# Editing a nanobody against a YCII-related domain protein

The target is a YCII-related domain-containing protein from Spirosomataceae.

Target sequence: MTQYAIIANDATDENALERRTAARTEHLENIKKLKASDNFIKAAAMLNDNGDMCGSIMLMQFEDRAAFDQYLASEAYVTQNVWGEIKVQEVKVAPI

Starting nanobody, numbered sequentially rather than by an antibody scheme: EVQLVESGGGLVQAGGSLRLSCVASGITLGSLAMAWYRQPPGNERDWVATIIGGYTFYADSVKGRFTVSRDNAKNTLYLQMNSLEPEDTATYYCWDATNKIWGQGTLVTVSS

The predicted pose of the binder on its target:
Amino acid sequence: MTQYAIIANDATDENALERRTAARTEHLENIKKLKASDNFIKAAAMLNDNGDMCGSIMLMQFEDRAAFDQYLASEAYVTQNVWGEIKVQEVKVAPI
Amino acid sequence: EVQLVESGGGLVQAGGSLRLSCVASGITLGSLAMAWYRQPPGNERDWVATIIGGYTFYADSVKGRFTVSRDNAKNTLYLQMNSLEPEDTATYYCWDATNKIWGQGTLVTVSS
């Protein structure tokens, strides 16, 4: 499998945190499915100085880029406009 | 039925530009995940660029030179290729990640 890091900052409009809160249940449900199919490695929410969630860091793995793009198109934080800026990087996760 | 038809390939000198088009029928391109791939002569298909909603992603080898975009009114995906190099010589394919459909490809030849 090929491993990918997602580093995403949430949108910066006043409603972005509300959208994240509304989408979070679907996001976590999809992660549980991805974990069952061995596509999910780890994730964390980014926090701002006030302790509010303002982004995501995700480690994922898929057979190829096409499979990753299928996942990303269905990601709740994409379809519900939670993320504003998304960076994707191919990675090698240390086996520890 | 879904079809993707690429066009705009041809012969161009190094340093030149081309714009590829991929016209979709049987689907609306809207928020679909669409991509460009290329197959150099005698090699496997390599990922070039992806567009998902308003987000674009590029392979390192084309970043800064190629731009993927779409025109929903024309149901068309584009690849603008600037500063072309001989290593960009390939058949370029449009890919619909949602329906798992390839176009038939358009040949780009970059001469030195």
């Amino acid at each position: 499998m090929t491993q990918y890091a997602i580093i995403a900052n949430d949108a910066t409009d006043e409603n972005a945190l509300e959208r994240r809160t509304a989408a979070r249940t679907e996001h976590l449900e999809n992660i549980k499915k991805l974990k069952a199919s061995d596509n999910f490695i780890k994730a964390a929410a980014m926090l701002n100085d006030n302790g509010d969630m303002c982004g995501s860091i995700m480690l994922m793995q898929f057979e190829d880029r096409a499979a990753f793009d299928q996942y990303l198109a269905s990601e709740a934080y994409v379809t519900q406009n939670v993320w504003g800026e998304i960076k994707v990087q191919e990675v090698k996760v240390a086996p520890i | 039925e879904v079809q993707l038809v690429e066009s705009g390939g041809g012969l161009v000198q190094a340093g030149g530009s081309l714009r590829l088009s991929c016209v979709a029928s049987g689907i609306t391109l809207g928020s679909l995940a669409m991509a460009w791939y290329r197959q150099p002569p005698g090699n496997e298909r390599d990922w070039v660029a992806t567009i998902i909603g308003g987000y674009t992603f590029y392979a390192d080898s084309v970043k800064g030179r190629f731009t993927v975009s779409r025109d929903n009114a024309k149901n068309t995906l584009y690849l603008q290729m600037n500063s072309l190099e001989p290593e960009d010589t390939a058949t370029y394919y449009c890919w619909d990640a949602t329906n798992k459909i390839w176009g038939q490809g358009t040949l780009v030849t970059v001469s030195s």

All structures here, and all judgments of whether binding rises, falls or holds, are computed rather than measured.

1. The first variant combines Thr50Lys, Ile52Thr and Tyr55Asn in the binder's CDR2 with Ala97Ile in CDR3. Thr50 and the Ala97 backbone hydrogen-bond to Asp69 and Gln70, respectively, on a target helix. Ile52 rests on target Leu72 and Ala73, while Tyr55 meets target Trp83 and Ile86. Introducing these edits sharply lowers predicted affinity. No reliable binding pose emerges, and no single edit can be blamed.

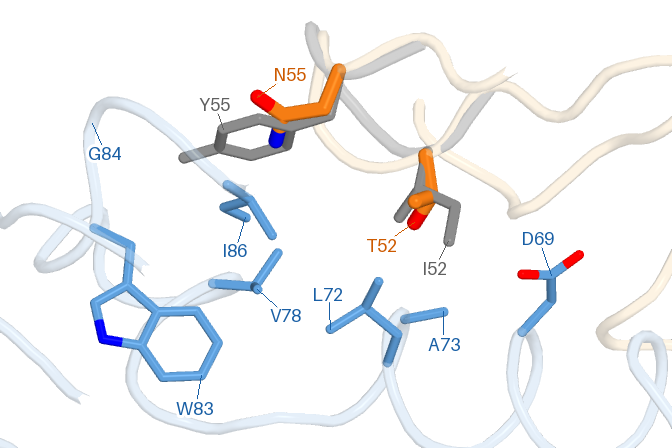
Ile52Thr and Tyr55Asn overlaid on the earlier pose near target Leu72 and Ile86, with old side chains gray, new ones orange and target residues blue. Dashes in these pictures mark polar contacts in a single prediction; the text goes by what most predictions agree on, which may be fewer bonds.

2. Phe57Leu replaces a CDR2 ring that lies against target Leu72, Ile86 and Val88. The predicted effect is much weaker binding than the starting design's. The binder cannot be placed with confidence. Leucine may be too small to span this hydrophobic patch between helix and strand.

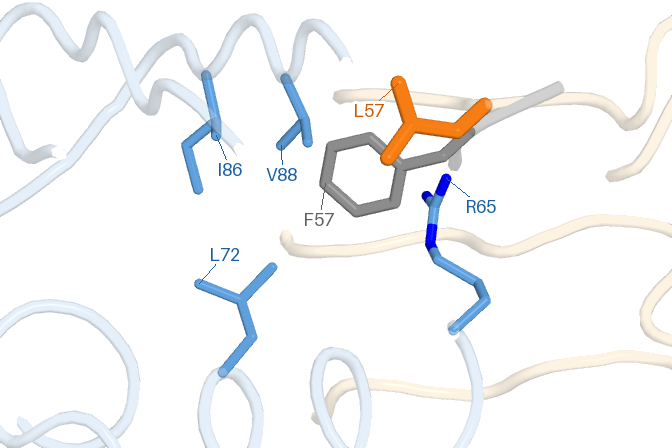
Phe57Leu with target Leu72, Ile86 and Val88.

3. Tyr55His changes the residue that hydrogen-bonds to the target's Trp83 backbone and leans on its Ile86. In the prediction, this edit seems to enhance affinity greatly, and the variant becomes the current lead. His55 keeps the Ile86 contact and bonds to the backbone of target Gly84 instead. A shorter ring may sit more comfortably beside this strand.

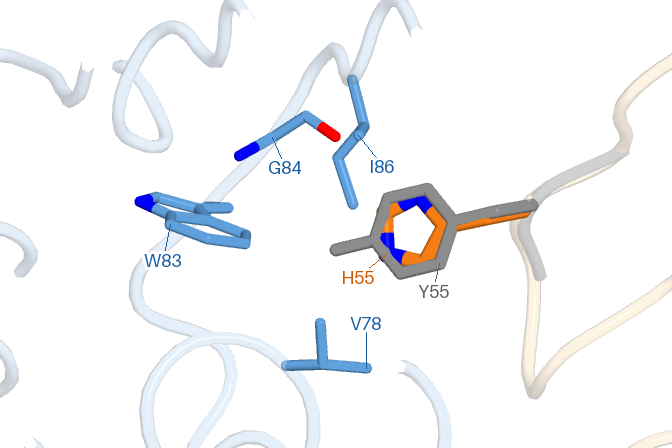
Tyr55His with target Trp83, Gly84 and Ile86.

4. Ile52Leu and Phe57Leu alter the binder's hydrophobic contacts, while Thr98Val and Lys100Ser change CDR3 residues that graze and press against target Gln70, respectively. Our model estimates that these edits greatly diminish binding. Leu52 additionally reaches target Val78, but Leu57 retains only target Ile86. Losing the ring is a plausible cause, since Phe57Leu is also costly alone.

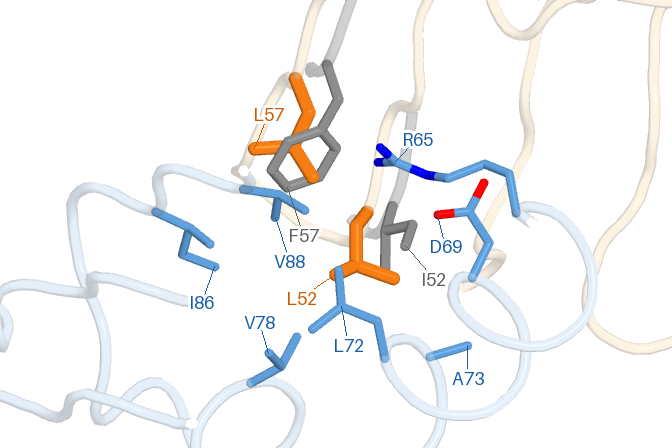
Phe57Leu and Ile52Leu with target Leu72, Val78, Ile86 and Val88.

5. Thr50Asn replaces a side chain that both hydrogen-bonds to target Asp69 and nestles against it. Predicted binding after this edit is far worse than that of the current lead. Asn50 keeps a hydrogen bond but loses the packing, which suggests that threonine's compact, branched shape matters along with its hydroxyl.

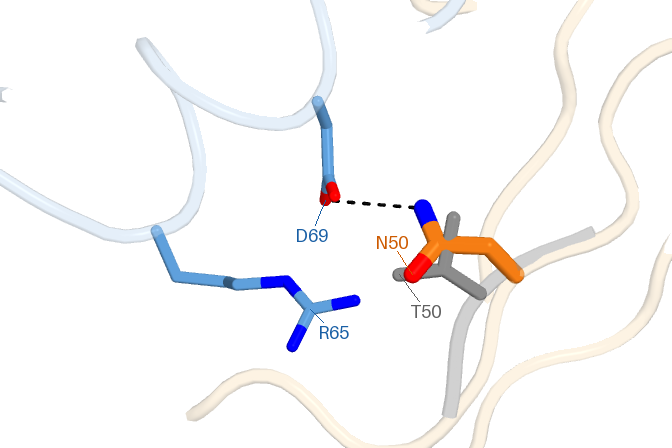
Thr50Asn with target Arg65 and Asp69.

6. Ile52Val, Phe57Leu, Thr98Glu and Lys100Ile revisit the binder positions facing the target's hydrophobic patch and Gln70. Introducing them is predicted to lower affinity steeply. Val52 loses target Ala73, and Leu57 again holds only target Ile86. Binder Leu32 picks up Ala73, but apparently cannot make up for the thinner packing.

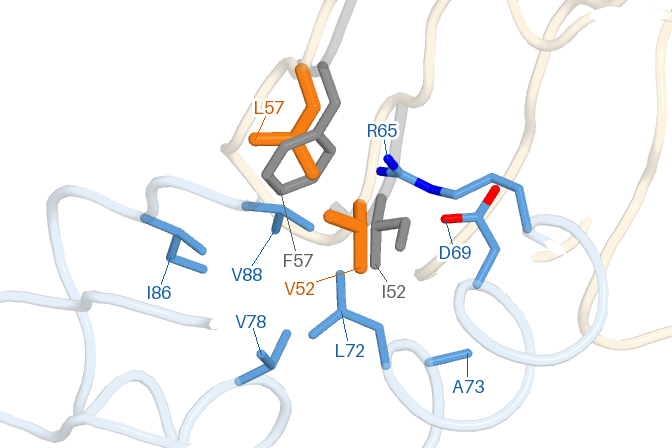
Phe57Leu and Ile52Val with target Leu72, Ala73 and Ile86.

7. Thr50His and Ile52Phe put rings at positions that contact target Asp69, Leu72 and Ala73. The expected effect is that binding gets much weaker. No dependable pose is found, so crowding against the helix is only a possible explanation.

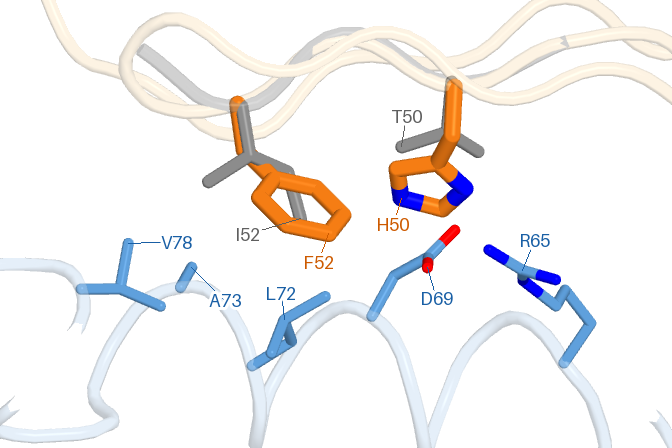
Ile52Phe and Thr50His overlaid on the earlier pose near target Asp69, Leu72 and Ala73.

8. This variant carries Ala33Leu, His55Phe, Thr98Val and Lys100Asp. Ala33, in CDR1, only brushes target Asp69 and Ala73, His55 bonds to target Gly84, and the CDR3 pair sits by target Gln70. Together the edits seem to enhance computed affinity, and all four enter the current lead. Leu33 lies against target Asp69, Leu72 and Ala73, while Phe55 trades the hydrogen bond for contact along target Gly84, Glu85 and Ile86. Binder Ile52 and Trp95 also gain contacts. Broader packing may explain the improvement, though no edit is isolated.

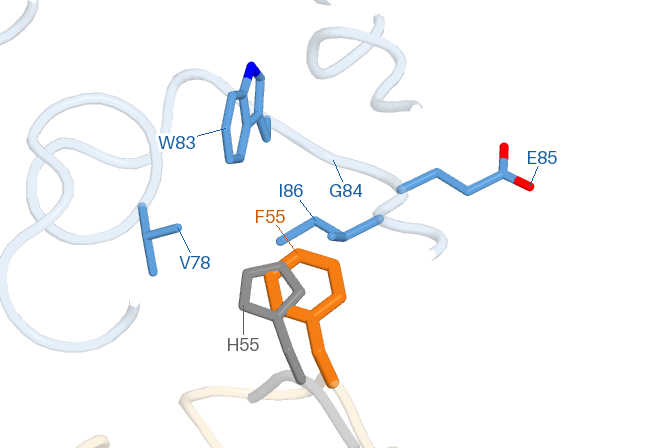
His55Phe with target Gly84, Glu85 and Ile86.

9. Thr50Leu removes the hydroxyl facing target Asp69, and Phe55Met replaces the ring lying along the target strand. Our model estimates a large loss of binding. The pose is uncertain, but leaving the target carboxylate without its polar partner could contribute.

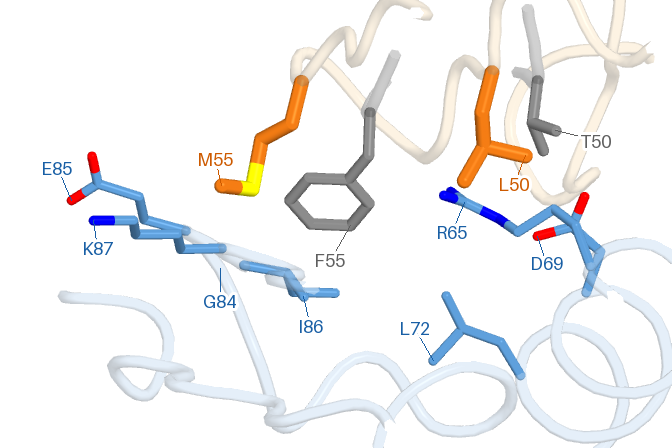
Phe55Met and Thr50Leu with target Asp69, Gly84, Glu85 and Ile86.

10. Thr50Gln, Phe55Leu, Phe57Val and Asp100Tyr change the partner of target Asp69, both rings on target Ile86, and a residue skimming target Gln70. Modelled binding afterward is far worse than the current lead's. The binder adopts a different pose, with Gln50 bonding to the target backbone at Gly84 and Ile86, and Leu55 moving to target Val78 and Thr79. Probably too few of the original anchors remain.

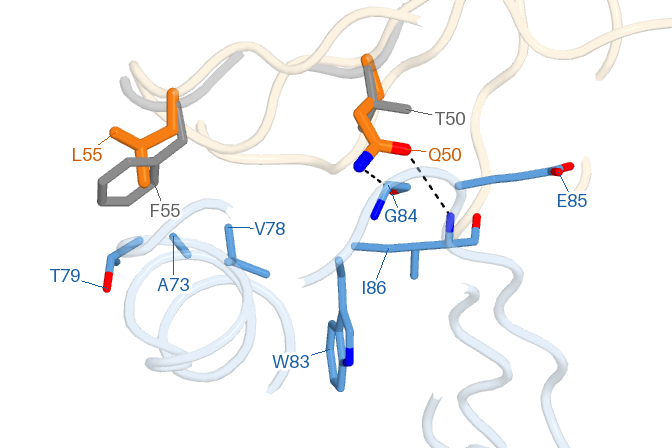
Phe55Leu and Thr50Gln near target Val78, Thr79, Gly84 and Ile86, with the old binder overlaid on the new pose.

11. Ala97Pro alters the CDR3 residue whose backbone hydrogen-bonds to target Gln70. Introducing it greatly lowers predicted affinity. Pro97 keeps the bond and adds packing on Gln70, while binder Trp95 loses touch with target Asp69. These small shifts hardly explain so large a drop, though proline may strain the loop.

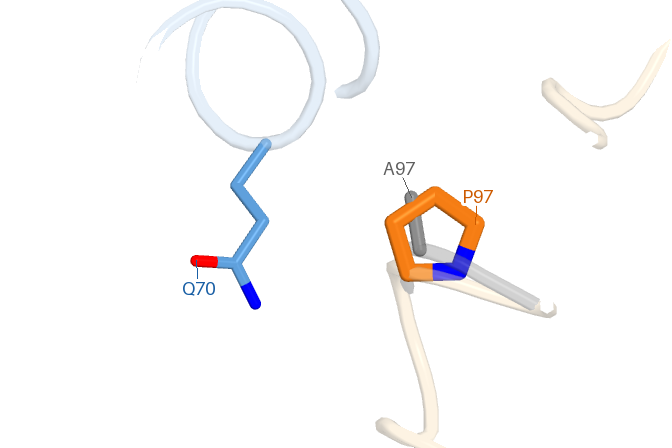
Ala97Pro with target Gln70.

12. Phe55Met, now alone, replaces the ring covering target Gly84, Glu85 and Ile86. The likely effect, by computation, is weaker binding. Met55 loses Gly84, and binder Ile52 slips off target Leu72. A flexible chain probably covers the strand less well than a flat ring does.

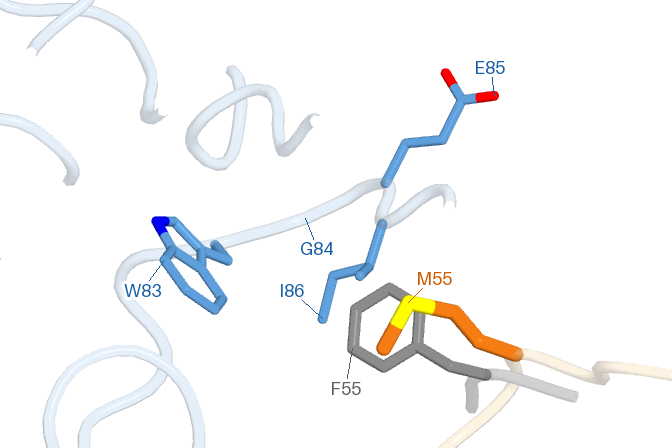
Phe55Met with target Gly84, Glu85 and Ile86.

13. Leu33Gly removes a side chain touching target Asp69, Leu72 and Ala73, and Asp100Val changes one that grazes target Gln70. The pair seems to leave predicted affinity about intact, and the current lead stays. Gly33 makes little contact, and binder Ala97 exchanges its hydrogen bond for packing. Binder Ile52 leaves target Val78 for Asp69 and Ala73, perhaps compensating for the missing leucine.

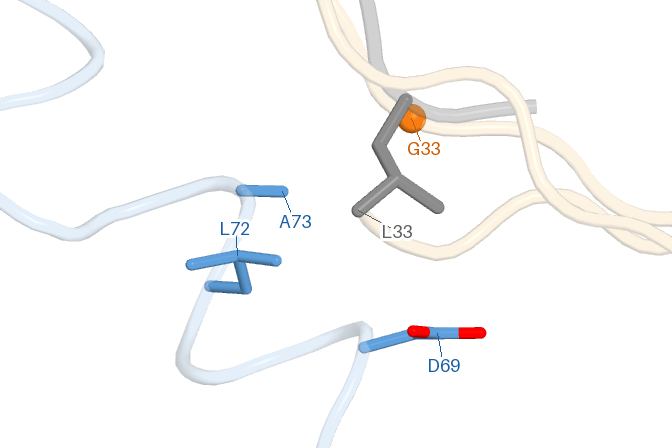
Leu33Gly with target Asp69, Leu72 and Ala73.

14. Gly53Lys and Gly54Arg add long, positive side chains at CDR2 positions with no persistent target contact. Our model estimates that they boost binding, and both join the current lead. Lys53 hydrogen-bonds to target Asn81 and to the backbone of target Val78 and Thr79, and also lies against Val78. Arg54 finds no lasting partner. Lysine's amine plausibly suits the exposed carbonyls at a helix end, although neither edit is tested alone.

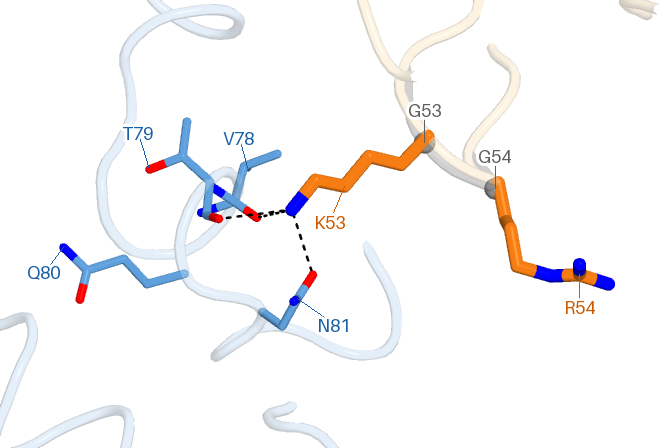
Gly53Lys and Gly54Arg with target Val78, Thr79 and Asn81.

15. Phe55Leu and Phe57Arg replace the rings that together cover the target strand and Leu72. Binding after these edits is predicted to be far worse than that of the current lead. No convincing pose results. Arginine's charge is presumably a poor match for the hydrophobic patch.

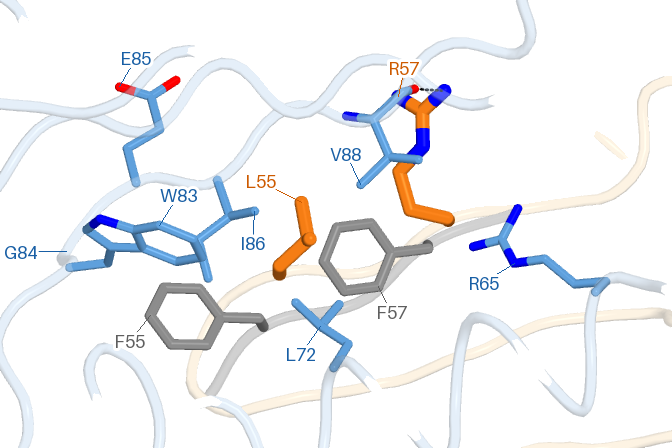
Phe57Arg and Phe55Leu with target Leu72, Ile86 and Val88.

16. Phe55Leu by itself changes only the ring over target Gly84, Glu85 and Ile86. Introducing it lowers modelled affinity. Leu55 touches just Ile86, and binder Lys53 loses its packing against target Val78. As with methionine, hydrophobicity alone seems insufficient. The drop is smaller than in the previous variant, implying that Phe57Arg adds its own cost.

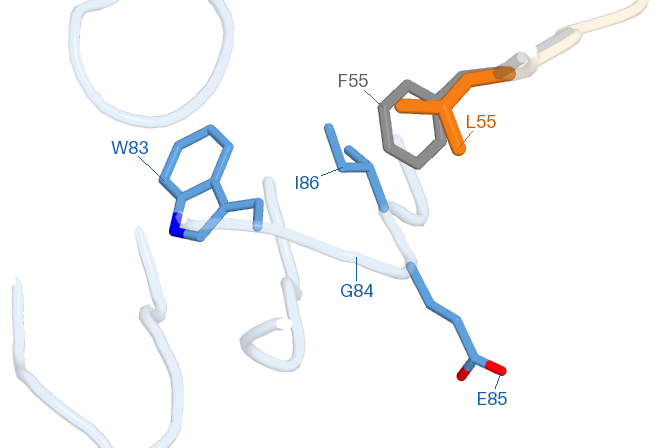
Phe55Leu with target Gly84, Glu85 and Ile86.

17. Ile52Ser, Phe57Trp, Ala97Gln and Asp100Gly come together. Ile52 contacts target Leu72 and Val78, Phe57 covers the hydrophobic patch, and the other two face target Gln70. The expected effect is much weaker binding. Without a trustworthy pose the cause is unresolved, but lost packing at binder position 52 and excess bulk at 57 are candidates.

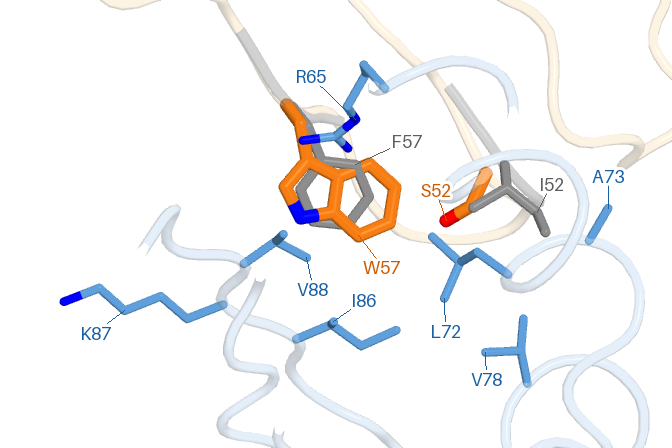
Phe57Trp and Ile52Ser overlaid on the earlier pose near target Leu72, Val78, Ile86 and Val88.

The best design overall is variant 14, predicted to bind far better than the start and with a confidently modelled interface. It carries Ala33Leu, Gly53Lys, Gly54Arg, Tyr55Phe (by way of histidine), Thr98Val and Lys100Asp.

Final sequence: EVQLVESGGGLVQAGGSLRLSCVASGITLGSLLMAWYRQPPGNERDWVATIIKRFTFYADSVKGRFTVSRDNAKNTLYLQMNSLEPEDTATYYCWDAVNDIWGQGTLVTVSS

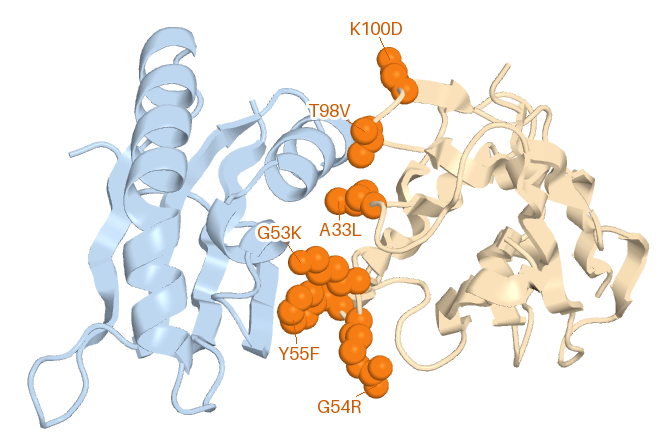
The final complex, with the target pale blue, the binder pale orange and side chains that differ from the start as orange spheres.

Against this target, the predictions favor an interface centered on the binder's CDR2. They prefer a compact threonine at position 50 for target Asp69, and phenylalanine at 57 across target Leu72, Ile86 and Val88. Position 55 suits a modest aromatic ring along the strand: histidine outperforms tyrosine, and phenylalanine outperforms methionine and leucine. Hydrophobic Ile52 is worth keeping, though it is never edited alone, and Lys53, introduced with Arg54, adds hydrogen bonds around target Val78, Thr79 and Asn81.

Binder Tyr37, Trp47, Trp95 and Ala97 support this core along the target helix from Arg65 to Gln70, while binder positions 33 and 100 appear more tolerant. The predictions disfavor larger residues at 50, leucine or arginine at 57, nonaromatic chains at 55, and proline at 97.